Shaping a helical minibinder against a putative acetyltransferase

How can a short helix grip a surface where greasy and charged groups sit side by side? Burying nonpolar atoms pays, but stripping water from a polar group is costly unless the binder supplies a new partner. That was the problem posed by this site on a putative acetyltransferase from Gammaproteobacteria.

Target sequence: MSPIREAVKSDLNGIVETSRSLGYPMREITDVENDLAELIRSERDRLWVFTVDAAVVGWLHAYVSIRAASTAFVEICGLAVHPEHQRQGIGSALASHASDWSAEKGLKLRVRCSSVREDTHELYRKQGFSTVKTQLVFDKNL

Starting binder, 66 residues: GKKYTFKDAEEFKKFLIDLYDKVSKSKKLSESRRKLRLAMIRYHYANAEKSYHSSGSLSILVSDLD

A model of the two together, with the target as the first chain:
């Protein structure tokens, strides 16, 4: 049985603990729980976990980006592997799983990552991704 | 570590079964490392047919499973 499966609500604590390795800010647990439930119900989102002995040690979130003027694609918008389990192939396994899902839909696969994360760049290049552009990200507080 | 390459998925799966047994019986691995290695072997086993069809080859680096 594969260690990769879709997330369920009982994975909440494991996902939160694993997410700390990415420097995500602390959030109210009820807000995280509500967002997780919405992701699990979504037909356009997939949240996969990698488990070891039922413990979550990595996760990946992808969704179908439908665009008004261009071809739709699947986007990886989050990937985390617990620090104690990094560099053991978990990230590559999760990325390959997302690739299978994207191929099943007939869509290309895209990921955005910080320009300074060399290890992450190498992971994606080994998985067959190519750099296509660099973008600025703007926020507007409302 | 040693990289192993296989010509077909059935040969690869047989190798993975033998590797699983060896890792599960290892006295040199911590429980945490053993469990992780076993999980990665299950991943490769579950995906052997897809990996072969998509890449045309099957490989595993055993030292990464220590």

All structures and binding changes described here came from computation, with no experiment to confirm them.

The binder began with its second helix across the site. Its Leu36, Ala39, Met40 and Tyr43 covered a largely nonpolar patch that included the target's Pro3, Ile4, Phe50, Ile90 and Ala93, while its Lys35 and Arg42 made polar contacts at the edges. Each trial was built on, and compared with, the best design so far, called the parent.

1. Leu36→Phe was predicted to weaken binding. The leucine had rested against the target's His85, Gln88 and Ile90, whereas the variant had no reliable bound arrangement. A rigid aromatic ring may have been too bulky for this partly polar corner.

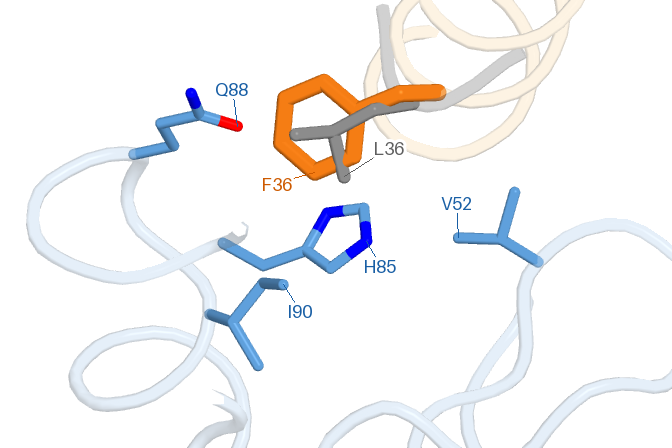
Leu36→Phe beside target Val52, His85, Gln88 and Ile90, with the old side chain gray, the new one orange and target residues blue. Each close-up shows one of several predicted models, with close polar atoms joined by dashes; some don't hold up in repeat predictions, and the text doesn't count them.

2. Lys35→Leu/Ala39→Ile/Ala46→Leu was predicted to impair binding, and no convincing complex emerged. Leucine could not replace the lysine's salt bridge to target Asp53, and the alanines had lain against target Phe50 and Ser2, where larger groups might not fit. The three effects could not be separated.

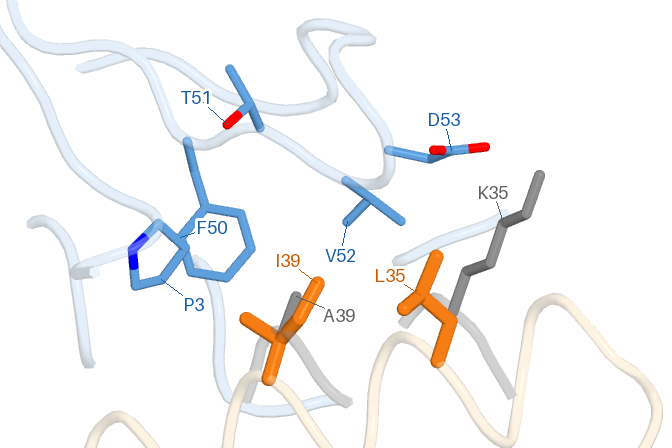
Ala39→Ile and Lys35→Leu near target Pro3, Phe50, Thr51, Val52 and Asp53.

3. With Ala46→Gln alone, binding was predicted to weaken. The alanine's methyl group had touched target Ser2, while the glutamine variant could not be placed with confidence. This suggested that a long side chain suited the position poorly, even a polar one.

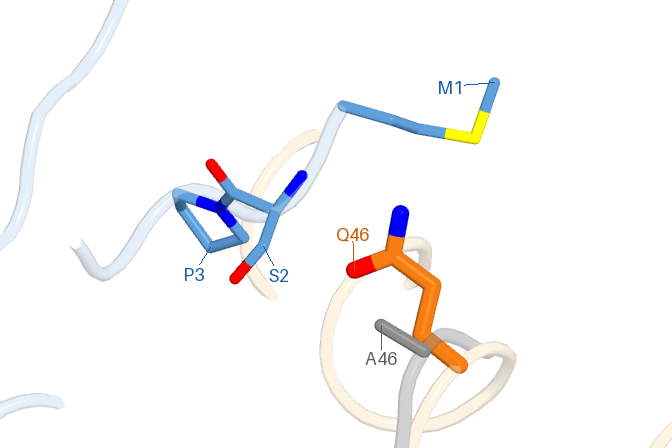
Ala46→Gln near target Met1, Ser2 and Pro3.

4. Leu36→Pro/Arg37→Gln/Tyr43→Asp was predicted to impair binding and left the docking uncertain. Arg37 had only grazed target Gln88, but the other edits carried obvious risks. Proline disrupts a helix, and aspartate put a charge where the tyrosine had covered the target's nonpolar Pro3, Ile4 and Ala93.

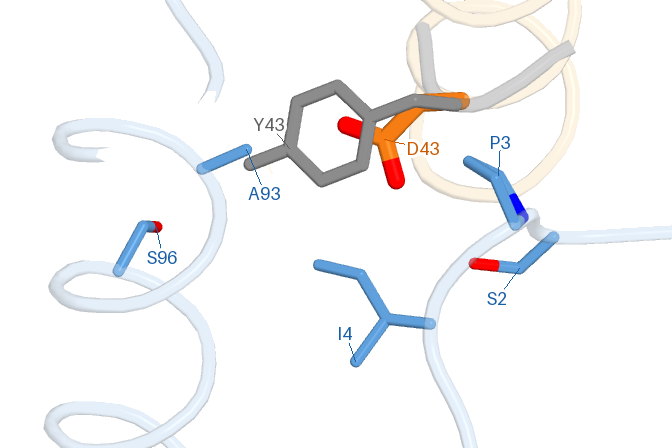
Tyr43→Asp, with the variant laid onto the parent's pose, near target Ser2, Pro3, Ile4, Ala93 and Ser96.

5. The prediction for Tyr43→Pro was weaker binding, again without a dependable complex. The edit removed both the ring that covered target Pro3, Ile4 and Ala93 and a backbone hydrogen bond donor within the helix. Either loss could have mattered.

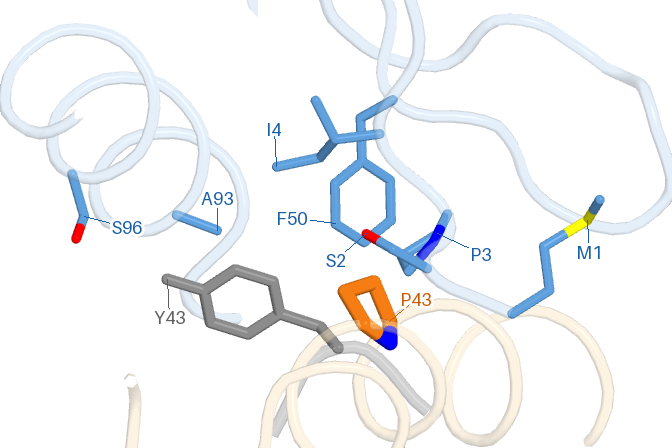
Tyr43→Pro, with the variant laid onto the parent's pose, near target Pro3, Ile4, Phe50 and Ala93.

6. Gly56→Glu was predicted to improve binding, and the variant became the parent. Neither residue, in the binder's third helix, touched the target consistently, so contacts did not explain the gain. Glutamate favors a helix more than glycine does and may have steadied the fold.

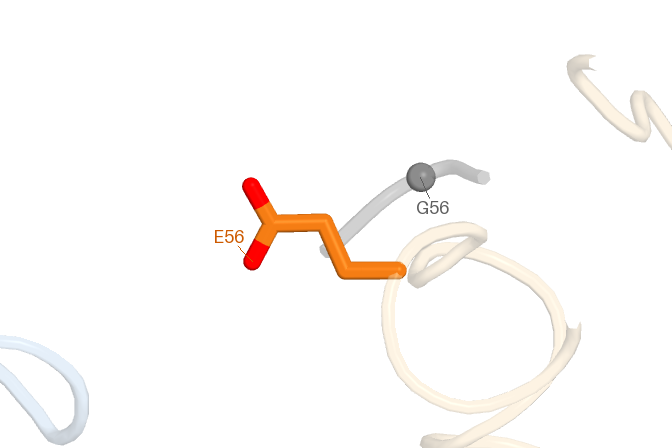
Gly56→Glu, with the old binder laid onto the new pose and no target residue close enough to draw.

7. Lys35→Leu/Arg42→Val/Lys50→Arg was predicted to weaken binding. Leu35 still touched target Asp53 but lost the salt bridge, and Val42 leaned on target Met1 without the arginine's hydrogen bond to its backbone. Arg50 preserved the lysine's salt bridge to target Asp100, while binder Ala46 came away from Ser2. Trading polar bonds for plain packing was a plausible cause.

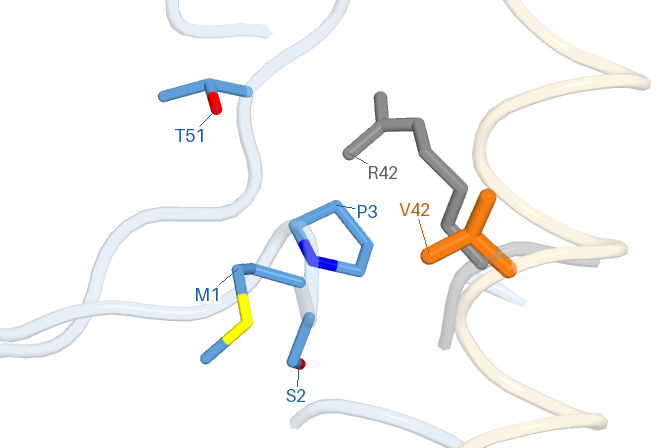
Arg42→Val near target Met1, Ser2, Pro3 and Thr51.

8. Leu36→Ser was predicted to strengthen binding and was carried forward. The serine gave up the leucine's contact with target Ile90, stayed against Gln88 and formed a hydrogen bond to His85. Elsewhere, binder Lys35 reached target Val52, and binder Met40 reached Ala93. A small hydroxyl group apparently satisfied the histidine and may have let the helix settle closer.

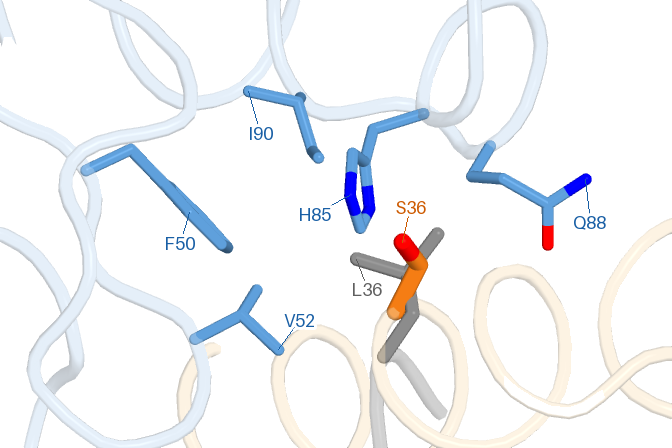
Leu36→Ser among target Phe50, Val52, His85, Gln88 and Ile90.

9. Tyr43→Val was predicted to impair binding severely, and no trustworthy complex was found. Valine is nonpolar, but it is short and a poor helix former. It probably could not span target Pro3, Ile4 and Ala93 as the ring had.

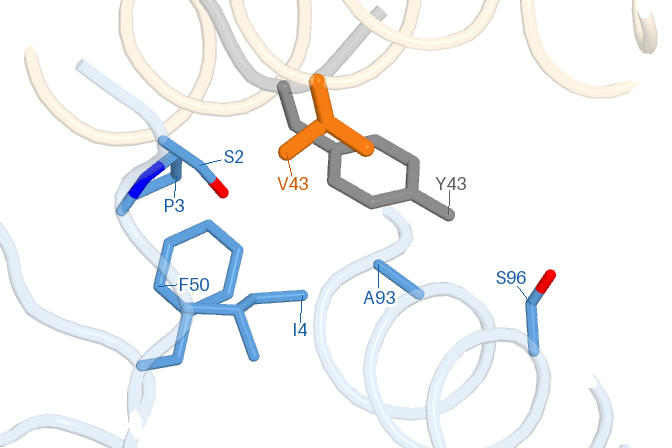
Tyr43→Val near target Pro3, Ile4, Phe50 and Ala93.

10. Binding was predicted to weaken sharply with Met40→Phe. The methionine had nestled among the target's Phe50, Gly89, Ile90 and Ala93, whereas the variant's position was unresolved. A flexible chain presumably followed this surface better than a flat ring could.

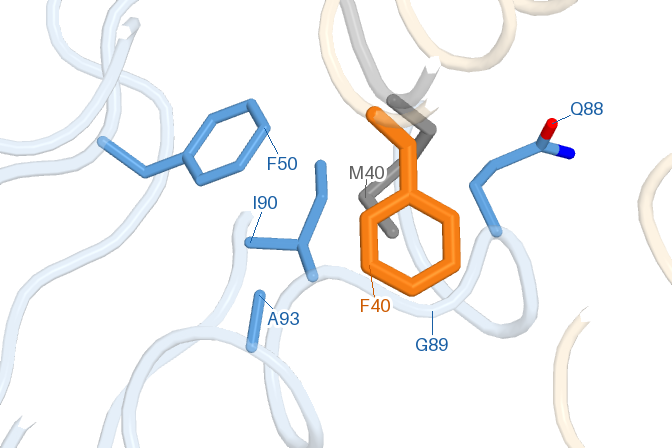
Met40→Phe among target Phe50, Gln88, Gly89, Ile90 and Ala93.

11. Arg33→Ala/Tyr43→Met/Ala46→Ile was predicted to weaken binding greatly and gave no credible docking. It removed the arginine's hydrogen bond to the backbone of target Gln86 and its packing against Gln88. It also took away the tyrosine ring and added bulk beside target Ser2, so no single edit could be blamed.

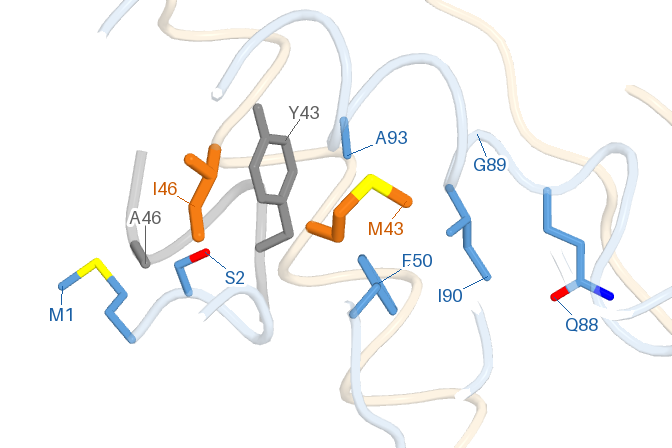
Tyr43→Met and Ala46→Ile with target Met1, Ser2, Phe50, Ile90 and Ala93.

12. For Ser36→Ile/Met40→Phe/Ala46→Ser, binding was predicted to be strongly impaired. Ile36 touched target Phe50, Gln88 and Ile90 but lost the hydrogen bond to His85. Phe40 exchanged target Ala93 for Gln88, Ser46 remained against Ser2, and binder Ala39 picked up Pro3. Extra nonpolar packing evidently did not compensate, although Met40→Phe had already fared badly alone and might have accounted for the drop.

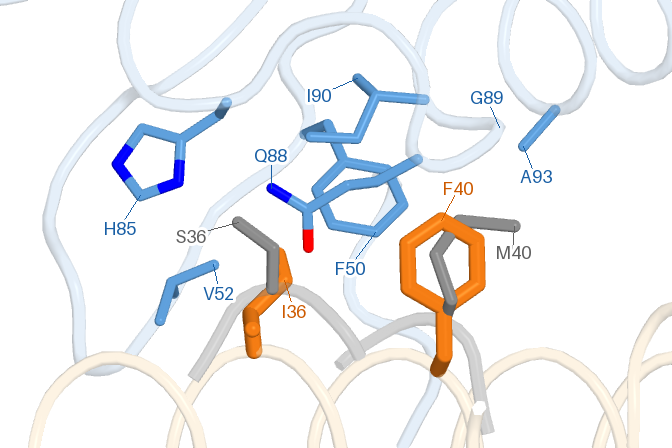
Met40→Phe and Ser36→Ile among target Phe50, His85, Gln88, Ile90 and Ala93.

13. Arg33→Gly/Arg42→Asn/Ala46→Pro was predicted to weaken binding by a large margin. The arginines' hydrogen bonds to the backbone of target Gln86 and Met1 both vanished, as did binder contacts with Ser2 at position 46 and Val52 at position 35. Glycine and proline may also have unsettled the helix. A new hydrogen bond from binder Tyr43 to target Ser96 and a salt bridge from binder Glu56 to target Lys126 did not rescue the design.

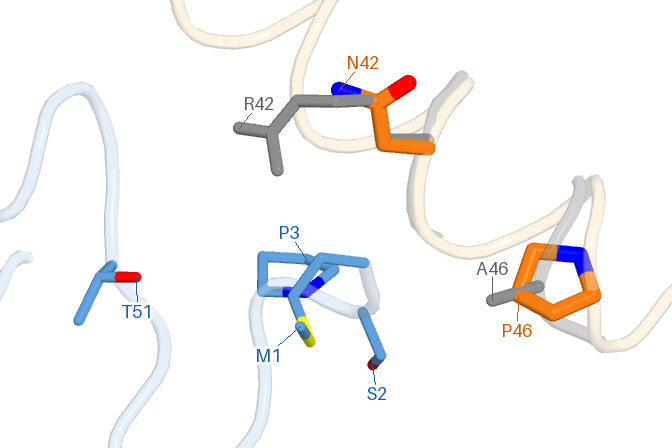
Arg42→Asn and Ala46→Pro near target Met1, Ser2, Pro3 and Thr51.

14. Ser32→Asn/Ser55→Asp/Val62→Ile was predicted to improve binding, and all three edits were kept. The serine had merely brushed target Glu84 and His85, whereas the longer asparagine made a hydrogen bond to Glu84 and lay against His85. The two third-helix positions had no lasting target contact before or after. Asn32 was therefore the likeliest contributor, though it was not tested alone.

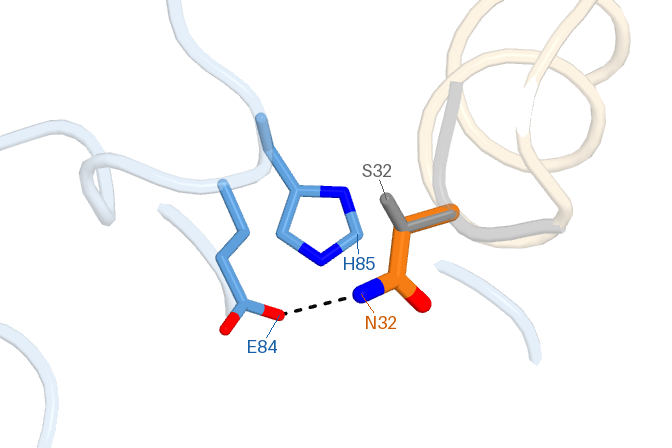
Ser32→Asn beside target Glu84 and His85.

15. Arg42→Trp was predicted to impair binding. Tryptophan kept the hydrogen bond to the backbone of target Met1 and added packing against that residue, so the contacts did not account for the result. Arginine's charge or flexibility may have mattered beyond the bond itself.

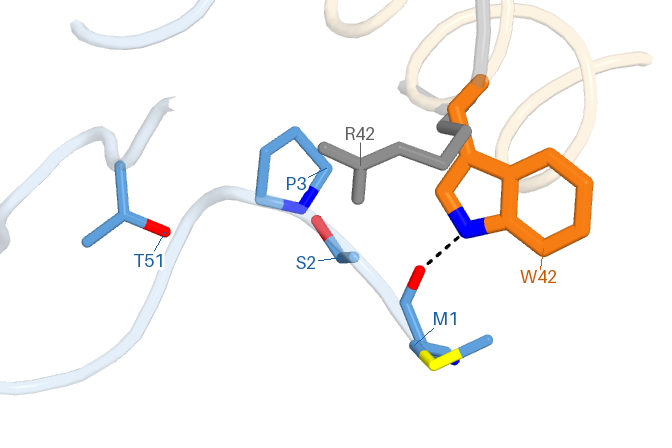
Arg42→Trp near target Met1, Ser2, Pro3 and Thr51.

16. With Ser57→Ala/Leu58→Ile/Asp64→Glu, binding was predicted to strengthen, and this design became the parent. None of these positions, two in the third helix and one in a loop, held a contact with the target before or after. Binder Met40 did gain a contact with target Gln88, hinting at an indirect adjustment that could not be traced to any one edit.

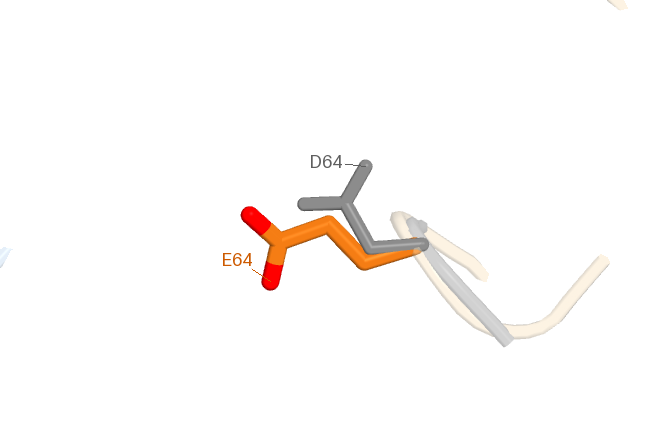
Asp64→Glu, with no target residue close enough to draw.

17. Arg42→Tyr was predicted to weaken binding. The hydrogen bond to the backbone of target Met1 disappeared, and the tyrosine found no stable contact in its place. Binder Lys50 also lost a hydrogen bond to target Ser96. Like tryptophan, this neutral ring seemed a poor substitute for a flexible, charged chain.

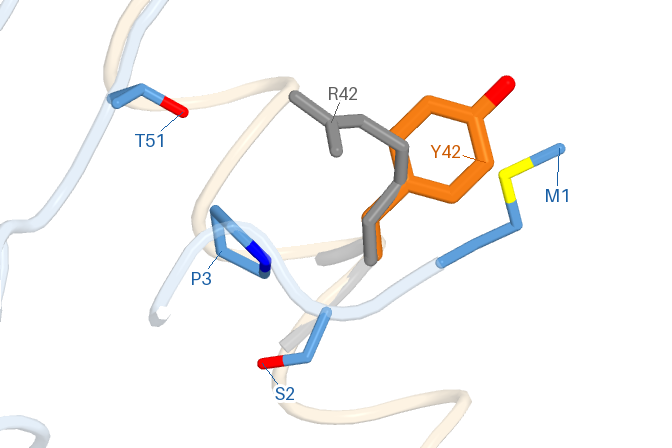
Arg42→Tyr near target Met1, Ser2, Pro3 and Thr51.

The best design overall came from trial 16 and carried Ser32→Asn/Leu36→Ser/Ser55→Asp/Gly56→Glu/Ser57→Ala/Leu58→Ile/Val62→Ile/Asp64→Glu. It was predicted to bind far better than the start, with a confidently modelled interface.

Final binder: GKKYTFKDAEEFKKFLIDLYDKVSKSKKLSENRRKSRLAMIRYHYANAEKSYHSDEAISILISELD

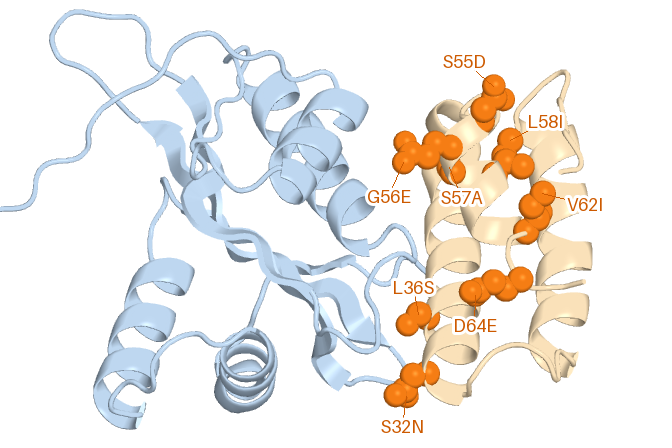
The whole final complex, with the target pale blue, the binder pale orange and side chains that differ from the start as orange spheres.

What, then, did this target want? At the center, the predictions favored a flexible nonpolar chain, binder Met40, over target Phe50, Gly89, Ile90 and Ala93, and a broad ring, binder Tyr43, over Pro3, Ile4 and Ala93. Alanine remained preferred at binder positions 39 and 46, although 39 was never edited alone.

Around that center, they favored polar partners. Along the target loop from Glu84 to Gln88, binder Asn32 formed a hydrogen bond to Glu84, Ser36 to His85, Arg33 to the Gln86 backbone and Arg37 to Gln88. Binder Arg42 held the target's Met1 backbone, and binder Lys35 and Lys50 paired with target Asp53 and Asp100. In the final model, the third helix also contributed, with Glu56 pairing with target Lys126 and Ile60 resting on Gln88.

The predictions argued against bulk at binder positions 36 and 46, a ring at 40 or 42, loss of the ring at 43, and proline in the contact helix. They favored keeping the nonpolar center as it was and giving the target's polar rim side chains of the right length to bond with it.